User: My target is a DUF1652 domain-containing protein from Pseudomonas: MLSTLELRHLIESAFLPLSCECRIDPGGSLHAQIFEPVTGRVELLVTGIPASSLSGNLAITKLIGDIRHDLKATHERRGLQRIR
The starting design is this nanobody: DVQLVESGGGLVQPGGSLRLSCAASGFISSINFMGWFRQAPGKEREFIGAIDIRGGSTFYAVSVKGRFTISRDNSKNTLYLQMNSLRPEDTAVYYCAAERGPIRLVIDEYDYWGQGTLVTVSS

Modelled complex:
């Protein structure tokens, strides 16, 4: 069973080269802000995830995968929108 | 339909403070996020910060963290941006935005936007 510090570290390290600031509030909700470290541009906010739902390796892997998918989709949309 | 109206912009000296308001009206019961953005002349729109309405969690861009505070008056459906220690580089049109969307929010994809309020920081 991961501690809150271990869970935060795992998630924060999962999105390199993008930076991730992850916190778990006293109510047990996980929040993350994923941003481009050179410019500071925030790419994605994750909020309201119960840390109790992240008790297993599969749940954590799924969350990370879902976030990576969203980040890839956002990048593709920006590529299309640059023509505008 | 959701309408957002910003107010509170104006001219302020460096080091000063200003509080912006965003009044939300219409079908707002399903709004999950509200946020502030700004756009200076000739620059891209920049994310300032956001609040998750459901739990009250706040997020801030690095450029404003520690100086700006987001809060909300639930009884008035009004979002606030308290801006302290203002600098000339904070000069911009400030926009309020709202989103009905899911737990994960792509920053550039808010559904509803206000028309903006101008903040000028100059001596």
């Amino acid at each position: 069973m991961l501690s809150t510090l271990e869970l935060r570290h795992l998630i924060e390290s999962a999105f390199l080269p993008l930076s991730c600031e992850c916190r778990i509030d006293p109510g047990g909700s996980l929040h993350a802000q994923i941003f481009e470290p050179v410019t500071g541009r925030v790419e994605l906010l994750v909020t309201g995830i119960p840390a109790s739902s992240l008790s297993g390796n599969l749940a954590i892997t799924k969350l990370i995968g879902d976030i990576r998918h969203d980040l890839k989709a956002t990048h593709e949309r920006r590529g299309l929108q640059r023509i505008r | 339909d959701v309408q957002l109206v910003e107010s509170g912009g104006g001219l302020v000296q460096p080091g000063g403070s200003l509080r912006l308001s965003c009044a939300a009206s219409g079908f707002i019961s399903s709004i999950n996020f509200m946020g502030w953005f700004r756009q200076a002349p000739g620059k891209e729109r920049e994310f300032i910060g956001a609040i998750d309405i459901r739990g009250g969690s706040t997020f801030y861009a690095v450029s404003v963290k520690g100086r700006f505070t987001i809060s909300r008056d639930n009884s008035k459906n009004t979002l606030y941006l308290q801006m302290n220690s203002l600098r000339p580089e904070d000069t911009a049109v400030y926009y309020c935005a709202a989103e009905r969307g899911p737990i994960r929010l792509v920053i550039d994809e808010y559904d509803y936007w206000g028309q903006g309020t101008l903040v000028t920081v100059s001596s």
How does it sit on the target?

Reply: It has no reliably predicted placement. All structures here are computed, and the binding outcomes are judged from them rather than measured. Numbering runs sequentially along each chain, not by an antibody scheme, and every swap is in the binder.

User: How is predicted binding affected by Leu105Asp/Ile107Thr?

Reply: Neither residue, both in the CDR3 loop, has a known partner yet. Predicted binding suffers, so the start remains the working design. The mutant's placement is also uncertain, leaving no contacts to explain why.

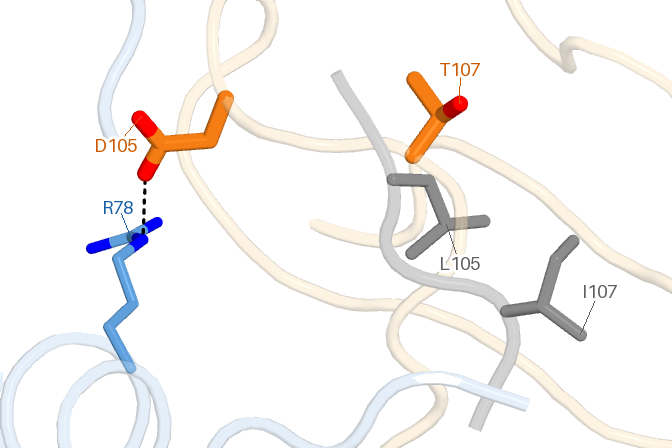
Leu105Asp/Ile107Thr near target Arg78, with the old binder laid onto the new pose, old side chains gray, new ones orange and target residues blue. Each close-up shows one of several predicted models, with close polar atoms joined by dashes; the discussion ignores those that don't recur across predictions.

User: How does Phe59Asp/Arg104Gly compare with the working design in predicted affinity?

Reply: Phe59 in CDR2 and Arg104 in CDR3 have no assignable contacts. The mutant falls short in the prediction and is dropped. It removes two large side chains, but without a settled pose the cause is unclear.

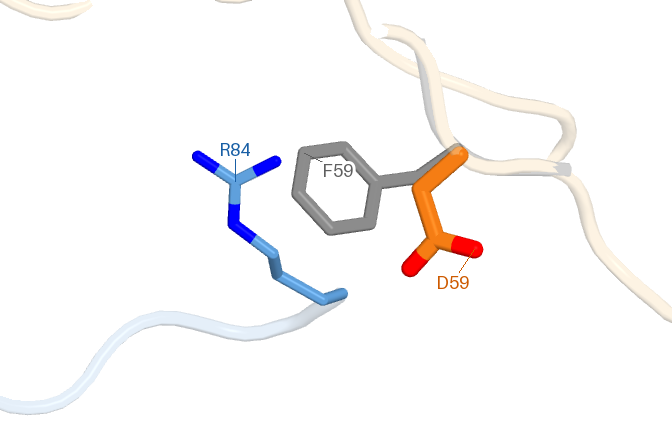
Phe59Asp near target Arg84, with the old binder laid onto the new pose.

User: Does Gly101Ser/Leu105Ile strengthen or weaken the modelled complex?

Reply: What these CDR3 residues touch is unknown. The pair is predicted to do neither, and the pose stays unresolved, so the working design stands.

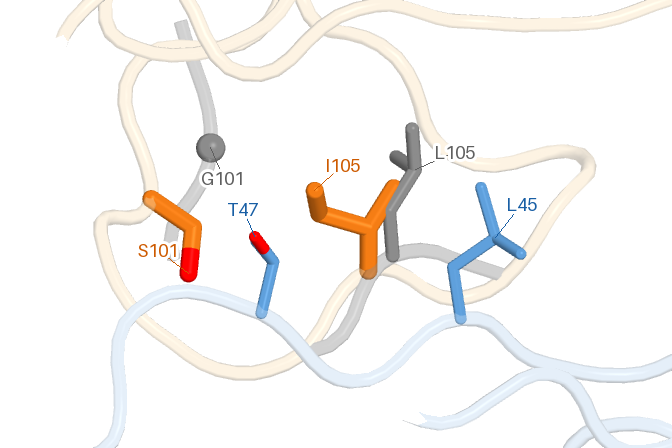
Gly101Ser/Leu105Ile with target Leu45 and Thr47.

User: Is predicted binding lower or higher after Thr58Glu?

Reply: Thr58 in CDR2 has no established partner. Computed binding is essentially the same. The added charge brings no clear placement and is not kept.

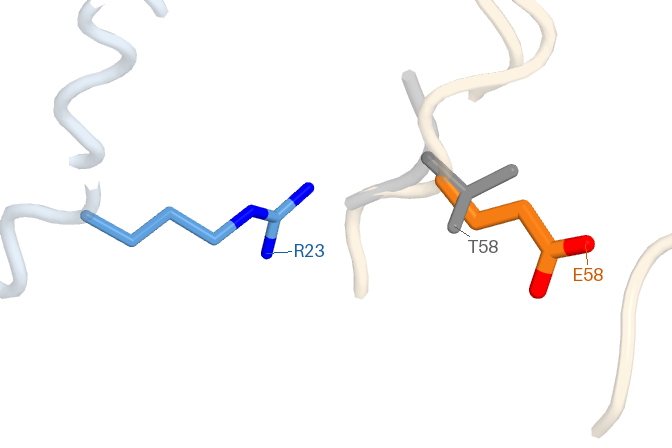
Thr58Glu with target Arg23.

User: With Pro102Arg/Ile103His/Leu105Ile, is the binder expected to hold on any differently?

Reply: These CDR3 residues start without dependable contacts. The mutant is predicted to hold on better and becomes the working design. A defined pose appears: His103 and Ile105 pair backbone to backbone with target Thr47 and Leu45. His103 also makes another hydrogen bond to the target's Thr47 backbone and rests against its Ile49, while Arg102 grazes target Thr47. CDR3 seems to join the edge of a target sheet. Losing proline's constraint may help, but no swap is isolated.

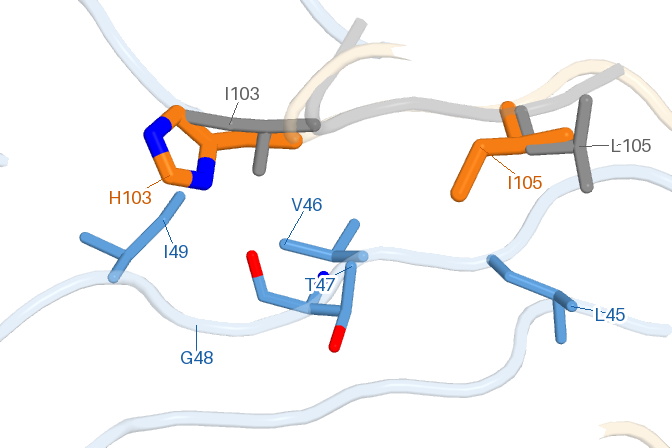
Ile103His/Leu105Ile along the target strand from Leu45 to Ile49.

User: Can you tell me whether Val106Gln improves or worsens predicted binding?

Reply: Val106 in CDR3 lies against Thr74 on a target helix. The swap worsens predicted binding and is dropped. Glutamine touches target Leu44 and hydrogen-bonds to the target's Thr74 and Asp70 backbone, but binder Asp52 loses its bond to target Thr47. The new bonds may not repay the cost of burying a flexible polar group.

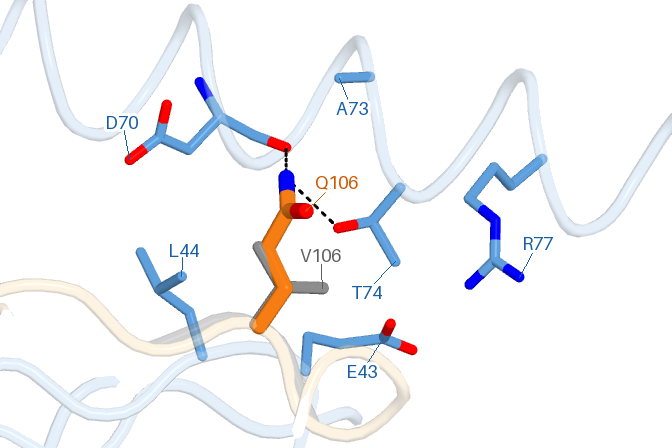
Val106Gln among target Leu44, Asp70 and Thr74.

User: How is modelled binding affected by Phe59Val?

Reply: Phe59 covers target His31, Leu45 and Thr47. The predicted effect is negative, so phenylalanine stays. The pose becomes uncertain, perhaps because valine is too small to span that patch.

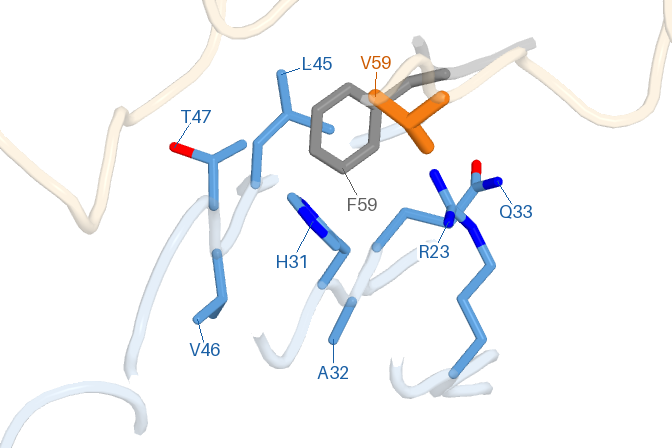
Phe59Val with target His31, Leu45 and Thr47.

User: How does Asp52Asn/Ile107Phe compare with the working design?

Reply: Asp52 in CDR2 hydrogen-bonds to target Thr47. Ile107 nestles against target Val42, Glu43 and Leu45, pairing backbones with that glutamate. The mutant falls short in predicted affinity and is discarded. No dependable pose remains; the lost charge, the bulkier ring or both could be responsible.

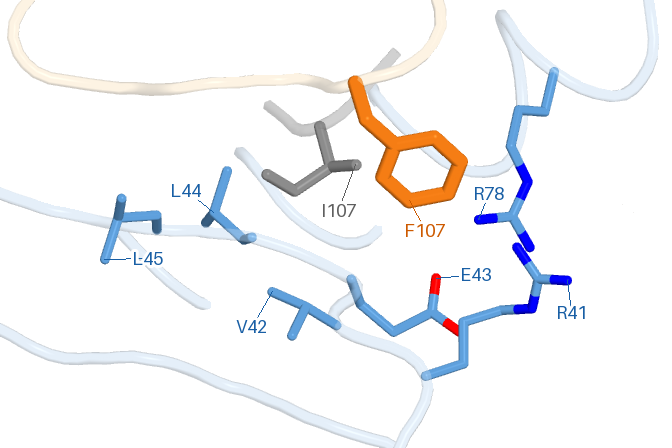
Ile107Phe with target Val42, Glu43 and Leu45.

User: Does Gly55Leu strengthen or weaken the predicted complex?

Reply: Gly55 in CDR2 makes no lasting contact. The swap strengthens the modelled complex and is carried forward. Leucine brushes target Asp25, Ser29, His31 and Gly48, so it may add a little coverage or restrain the loop.

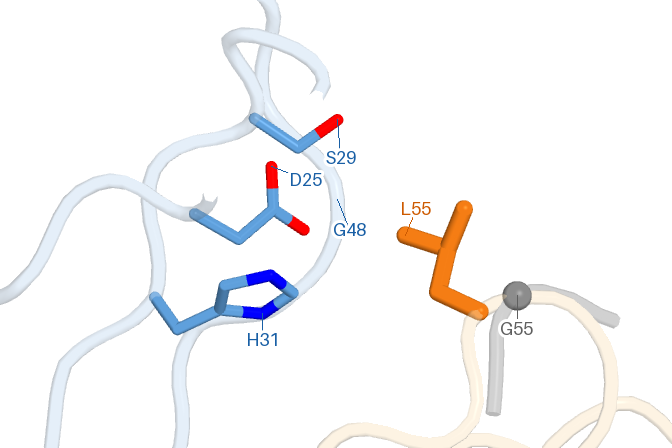
Gly55Leu with target Asp25, Ser29, His31 and Gly48.

User: Is computed binding lower or higher after Ile53Leu/Ser57Val?

Reply: In CDR2, Ile53 has no regular partner, while Ser57 touches and hydrogen-bonds to target His31. Predicted binding is higher, and both swaps are kept. Val57 meets that histidine without the bond, and Leu53 remains unengaged. Binder Asp52 now also presses against target Thr47, and binder Asp108 gains a salt bridge to target Arg78. The pair may seat the whole binder better.

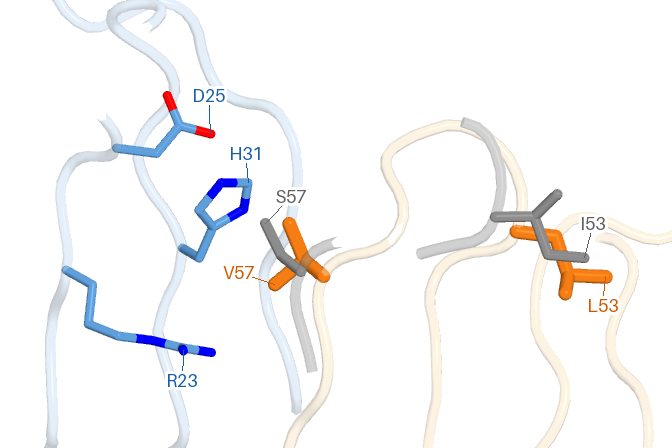
Ile53Leu/Ser57Val with target Arg23, Asp25 and His31.

User: With Val57Ser/His103Asp, does the modelled binder hold on any differently?

Reply: Val57 touches target His31, and His103 engages target Thr47 and Ile49. The predicted hold is far weaker, so neither swap stays. Ser57 regains its hydrogen bond. Asp103 keeps the backbone pairing and packing but lacks histidine's extra bond to target Thr47. A charge beside the target's hydrophobic Ile49 may be costly, though the two swaps cannot be separated.

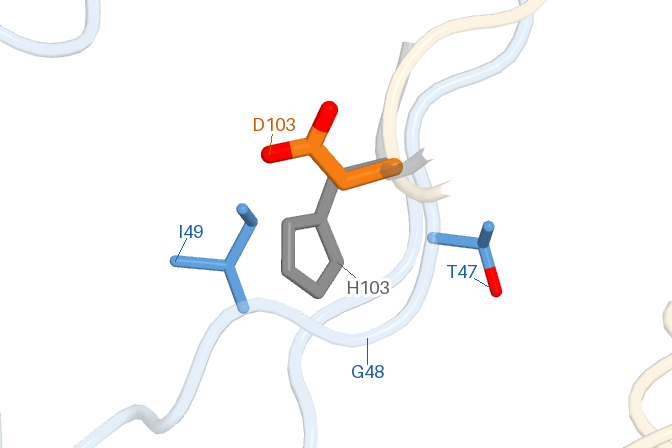
His103Asp with target Thr47, Gly48 and Ile49.

User: Does Thr58Tyr/Arg104Met/Ile105Phe improve or worsen predicted binding?

Reply: Thr58's backbone bonds to target Arg23, and Ile105's to target Leu45. Arg104 lies along target Asp66 and Ile67 and forms a salt bridge with target Asp70. Predicted binding worsens greatly, and the mutant is dropped. It has no clear placement, plausibly because the salt bridge is gone and the new rings crowd the interface.

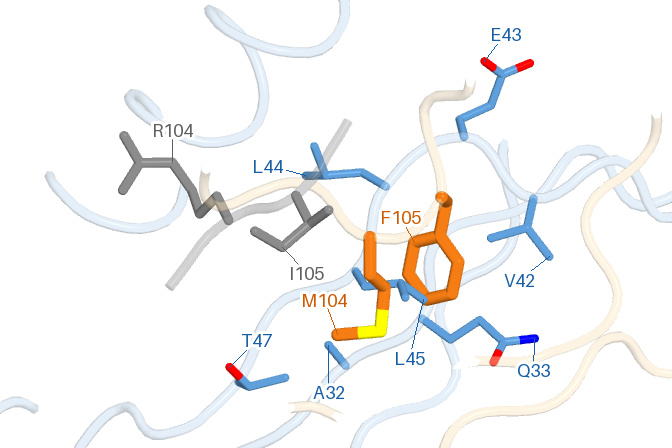
Arg104Met/Ile105Phe laid onto the earlier design's pose, with target Gln33, Val42, Leu45 and Thr47.

User: How is predicted binding affected by Leu55Lys/Asp108Glu?

Reply: Leu55 skims target His31 and Gly48, while Asp108 in CDR3 forms salt bridges with target Arg41 and Arg78. Predicted binding drops sharply, so the working design stands. Lys55 hydrogen-bonds to target Ser29 and Glu108 keeps both bridges, so the contacts do not explain the loss.

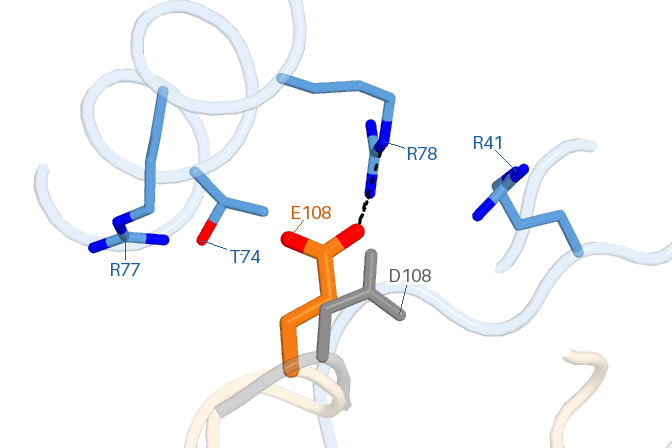
Asp108Glu with target Arg41, Thr74, Arg77 and Arg78.

User: How does Leu53Trp/Val57Ser/Ile105Gly compare in expected affinity?

Reply: Leu53 has no persistent contact, Val57 meets target His31, and Ile105 pairs with target Leu45. The mutant is predicted to fall far short and is set aside. Its pose is unresolved. Glycine may loosen the paired strand, although the other swaps could also contribute.

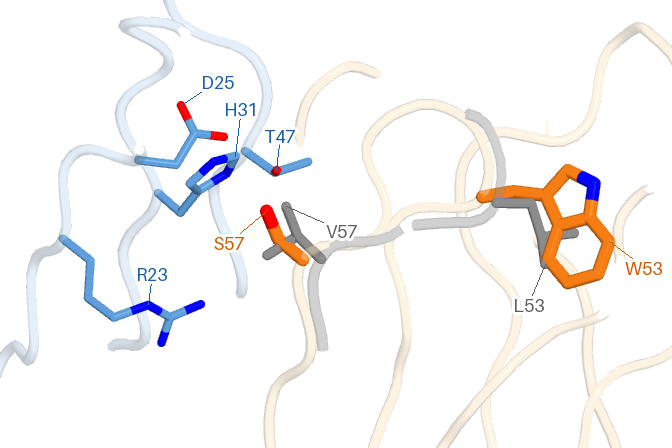
Leu53Trp/Val57Ser with target Arg23, Asp25, His31 and Thr47.

User: Does Phe33Pro/Asp108Tyr strengthen or weaken the modelled complex?

Reply: Phe33 in CDR1 leans on target Thr47, and Asp108 bridges target Arg41 and Arg78. The pair greatly weakens the predicted complex and is rejected. Pro33 loses contact, and Tyr108 merely rests against target Arg41. Binder Phe59, Arg104 and Ile105 gain packing, but His103 loses its extra bond to target Thr47, and Ile107 its pairing with target Glu43. The lost polar links probably outweigh the gains.

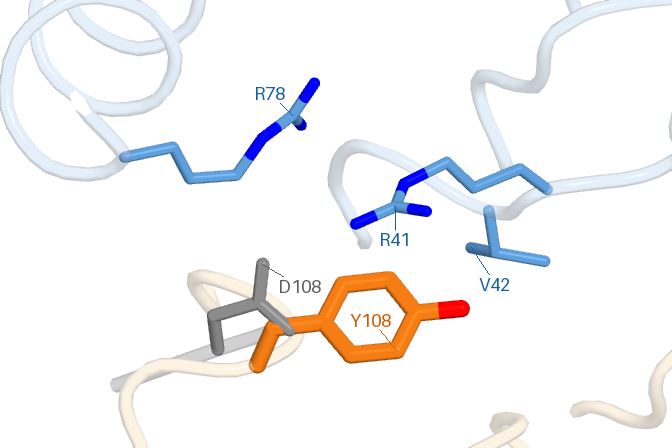
Asp108Tyr with target Arg41, Val42 and Arg78.

User: Is predicted binding lower or higher after Ile28Thr/Tyr110Phe?

Reply: Ile28 in CDR1 has no consistent partner, and Tyr110 in CDR3 only grazes target Leu45. Computed binding is higher, so this becomes the working design. Neither new residue stays in contact, but binder Asp108 now touches target Thr74. The benefit may be indirect, through loop shape.

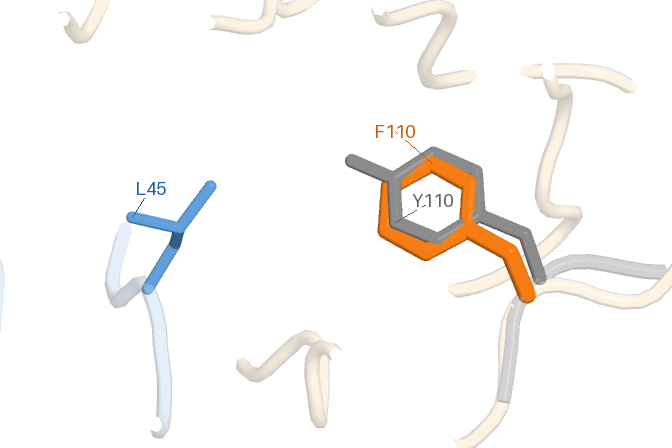
Tyr110Phe with target Leu45.

User: With Glu99Asp/Gly101Ser, is the binder expected to hold on differently?

Reply: Neither CDR3 residue regularly meets the target. The predicted hold is about the same, and the pair is not adopted. The new residues are likewise unengaged. Binder Phe33 gains contact with target Leu45 and binder Glu44 bridges to target Arg82, while Asp108 leaves target Thr74, changes that may offset each other.

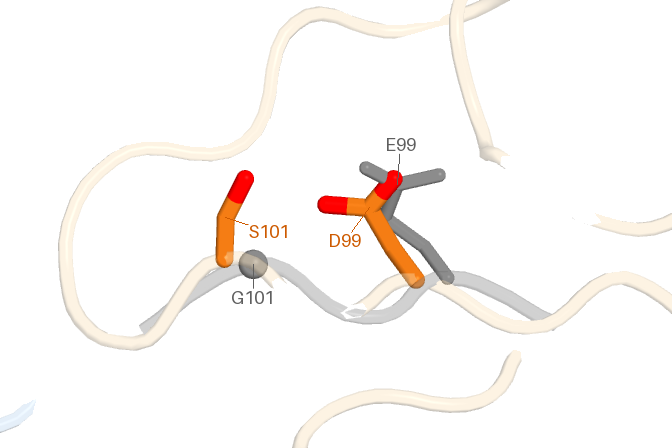
Glu99Asp/Gly101Ser, with no target residue near enough to draw.

User: Can you tell me whether Phe33Val improves or worsens predicted binding?

Reply: Phe33 sits against target Thr47. The swap looks neutral in the prediction, so the working design stays. Valine only just reaches that threonine. Binder Asp52 and Arg104 lose some packing, but Asp108 moves away from the like charge of target Glu43, possibly compensating.

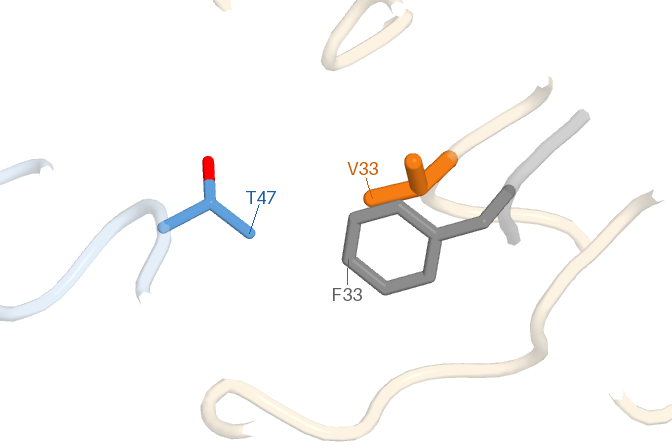
Phe33Val with target Thr47.

User: How is modelled binding affected by Phe33Val/Glu99Asp?

Reply: Phe33 again rests on target Thr47, and Glu99 has no stable partner. The predicted effect is positive, and both swaps are kept. Neither new residue holds a contact, and Asp108 leaves target Thr74, so the contacts offer no explanation. Each swap appeared earlier in a neutral mutant, suggesting that the combination matters.

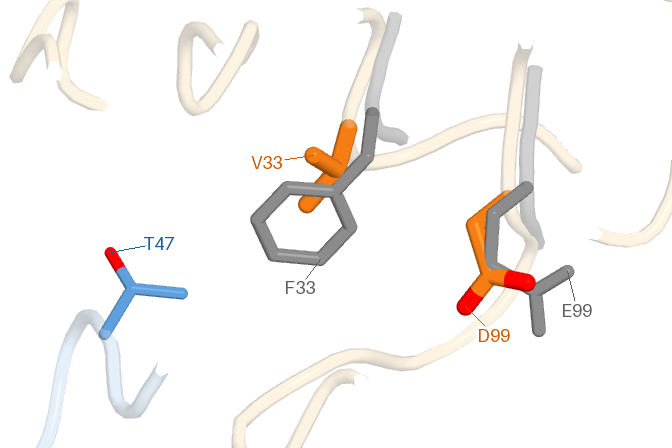
Phe33Val/Glu99Asp with target Thr47.

User: Which design comes out best overall?

Reply: That last mutant, whose sequence is: DVQLVESGGGLVQPGGSLRLSCAASGFTSSINVMGWFRQAPGKEREFIGAIDLRLGVTFYAVSVKGRFTISRDNSKNTLYLQMNSLRPEDTAVYYCAADRGRHRIVIDEFDYWGQGTLVTVSS
It carries Ile28Thr/Phe33Val/Ile53Leu/Gly55Leu/Ser57Val/Glu99Asp/Pro102Arg/Ile103His/Leu105Ile/Tyr110Phe. It is predicted to bind far better than the start, with a confidently modelled interface.

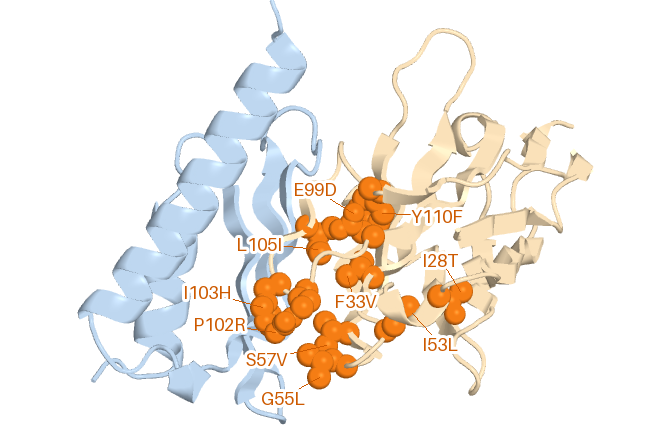
The whole final complex, with the target pale blue, the binder pale orange and side chains that differ from the start as orange spheres.

User: What does this target want from a binder?

Reply: The predictions favor a CDR3 that extends the target's sheet, with binder His103, Ile105 and Ile107 pairing with the backbones of target Thr47, Leu45 and Glu43. Branched hydrophobic side chains at binder positions 105 to 107 suit that strand, and histidine at 103 adds bonds to the target's Thr47 and Gly48 backbone.

Complementary charges surround it: binder Arg104 meets target Asp70, Asp108 meets target Arg41 and Arg78, and Glu109 meets target Arg77.

In CDR2, the models favor aromatic Phe59 over target His31, Leu45 and Thr47, Asp52 bonded to that threonine, and nonpolar residues at 55 and 57. The binder's framework joins in, with Phe47 against target Val42 and Leu45, Tyr60's backbone bonded to target Gln33, and Lys65 paired with target Glu21.

The predictions argue against shrinking Phe59 or putting glutamine at 106. Less certainly, because these swaps came in groups, they disfavor aspartate at 103, glycine at 105, phenylalanine at 105 or 107, and replacing Arg104 or Asp108.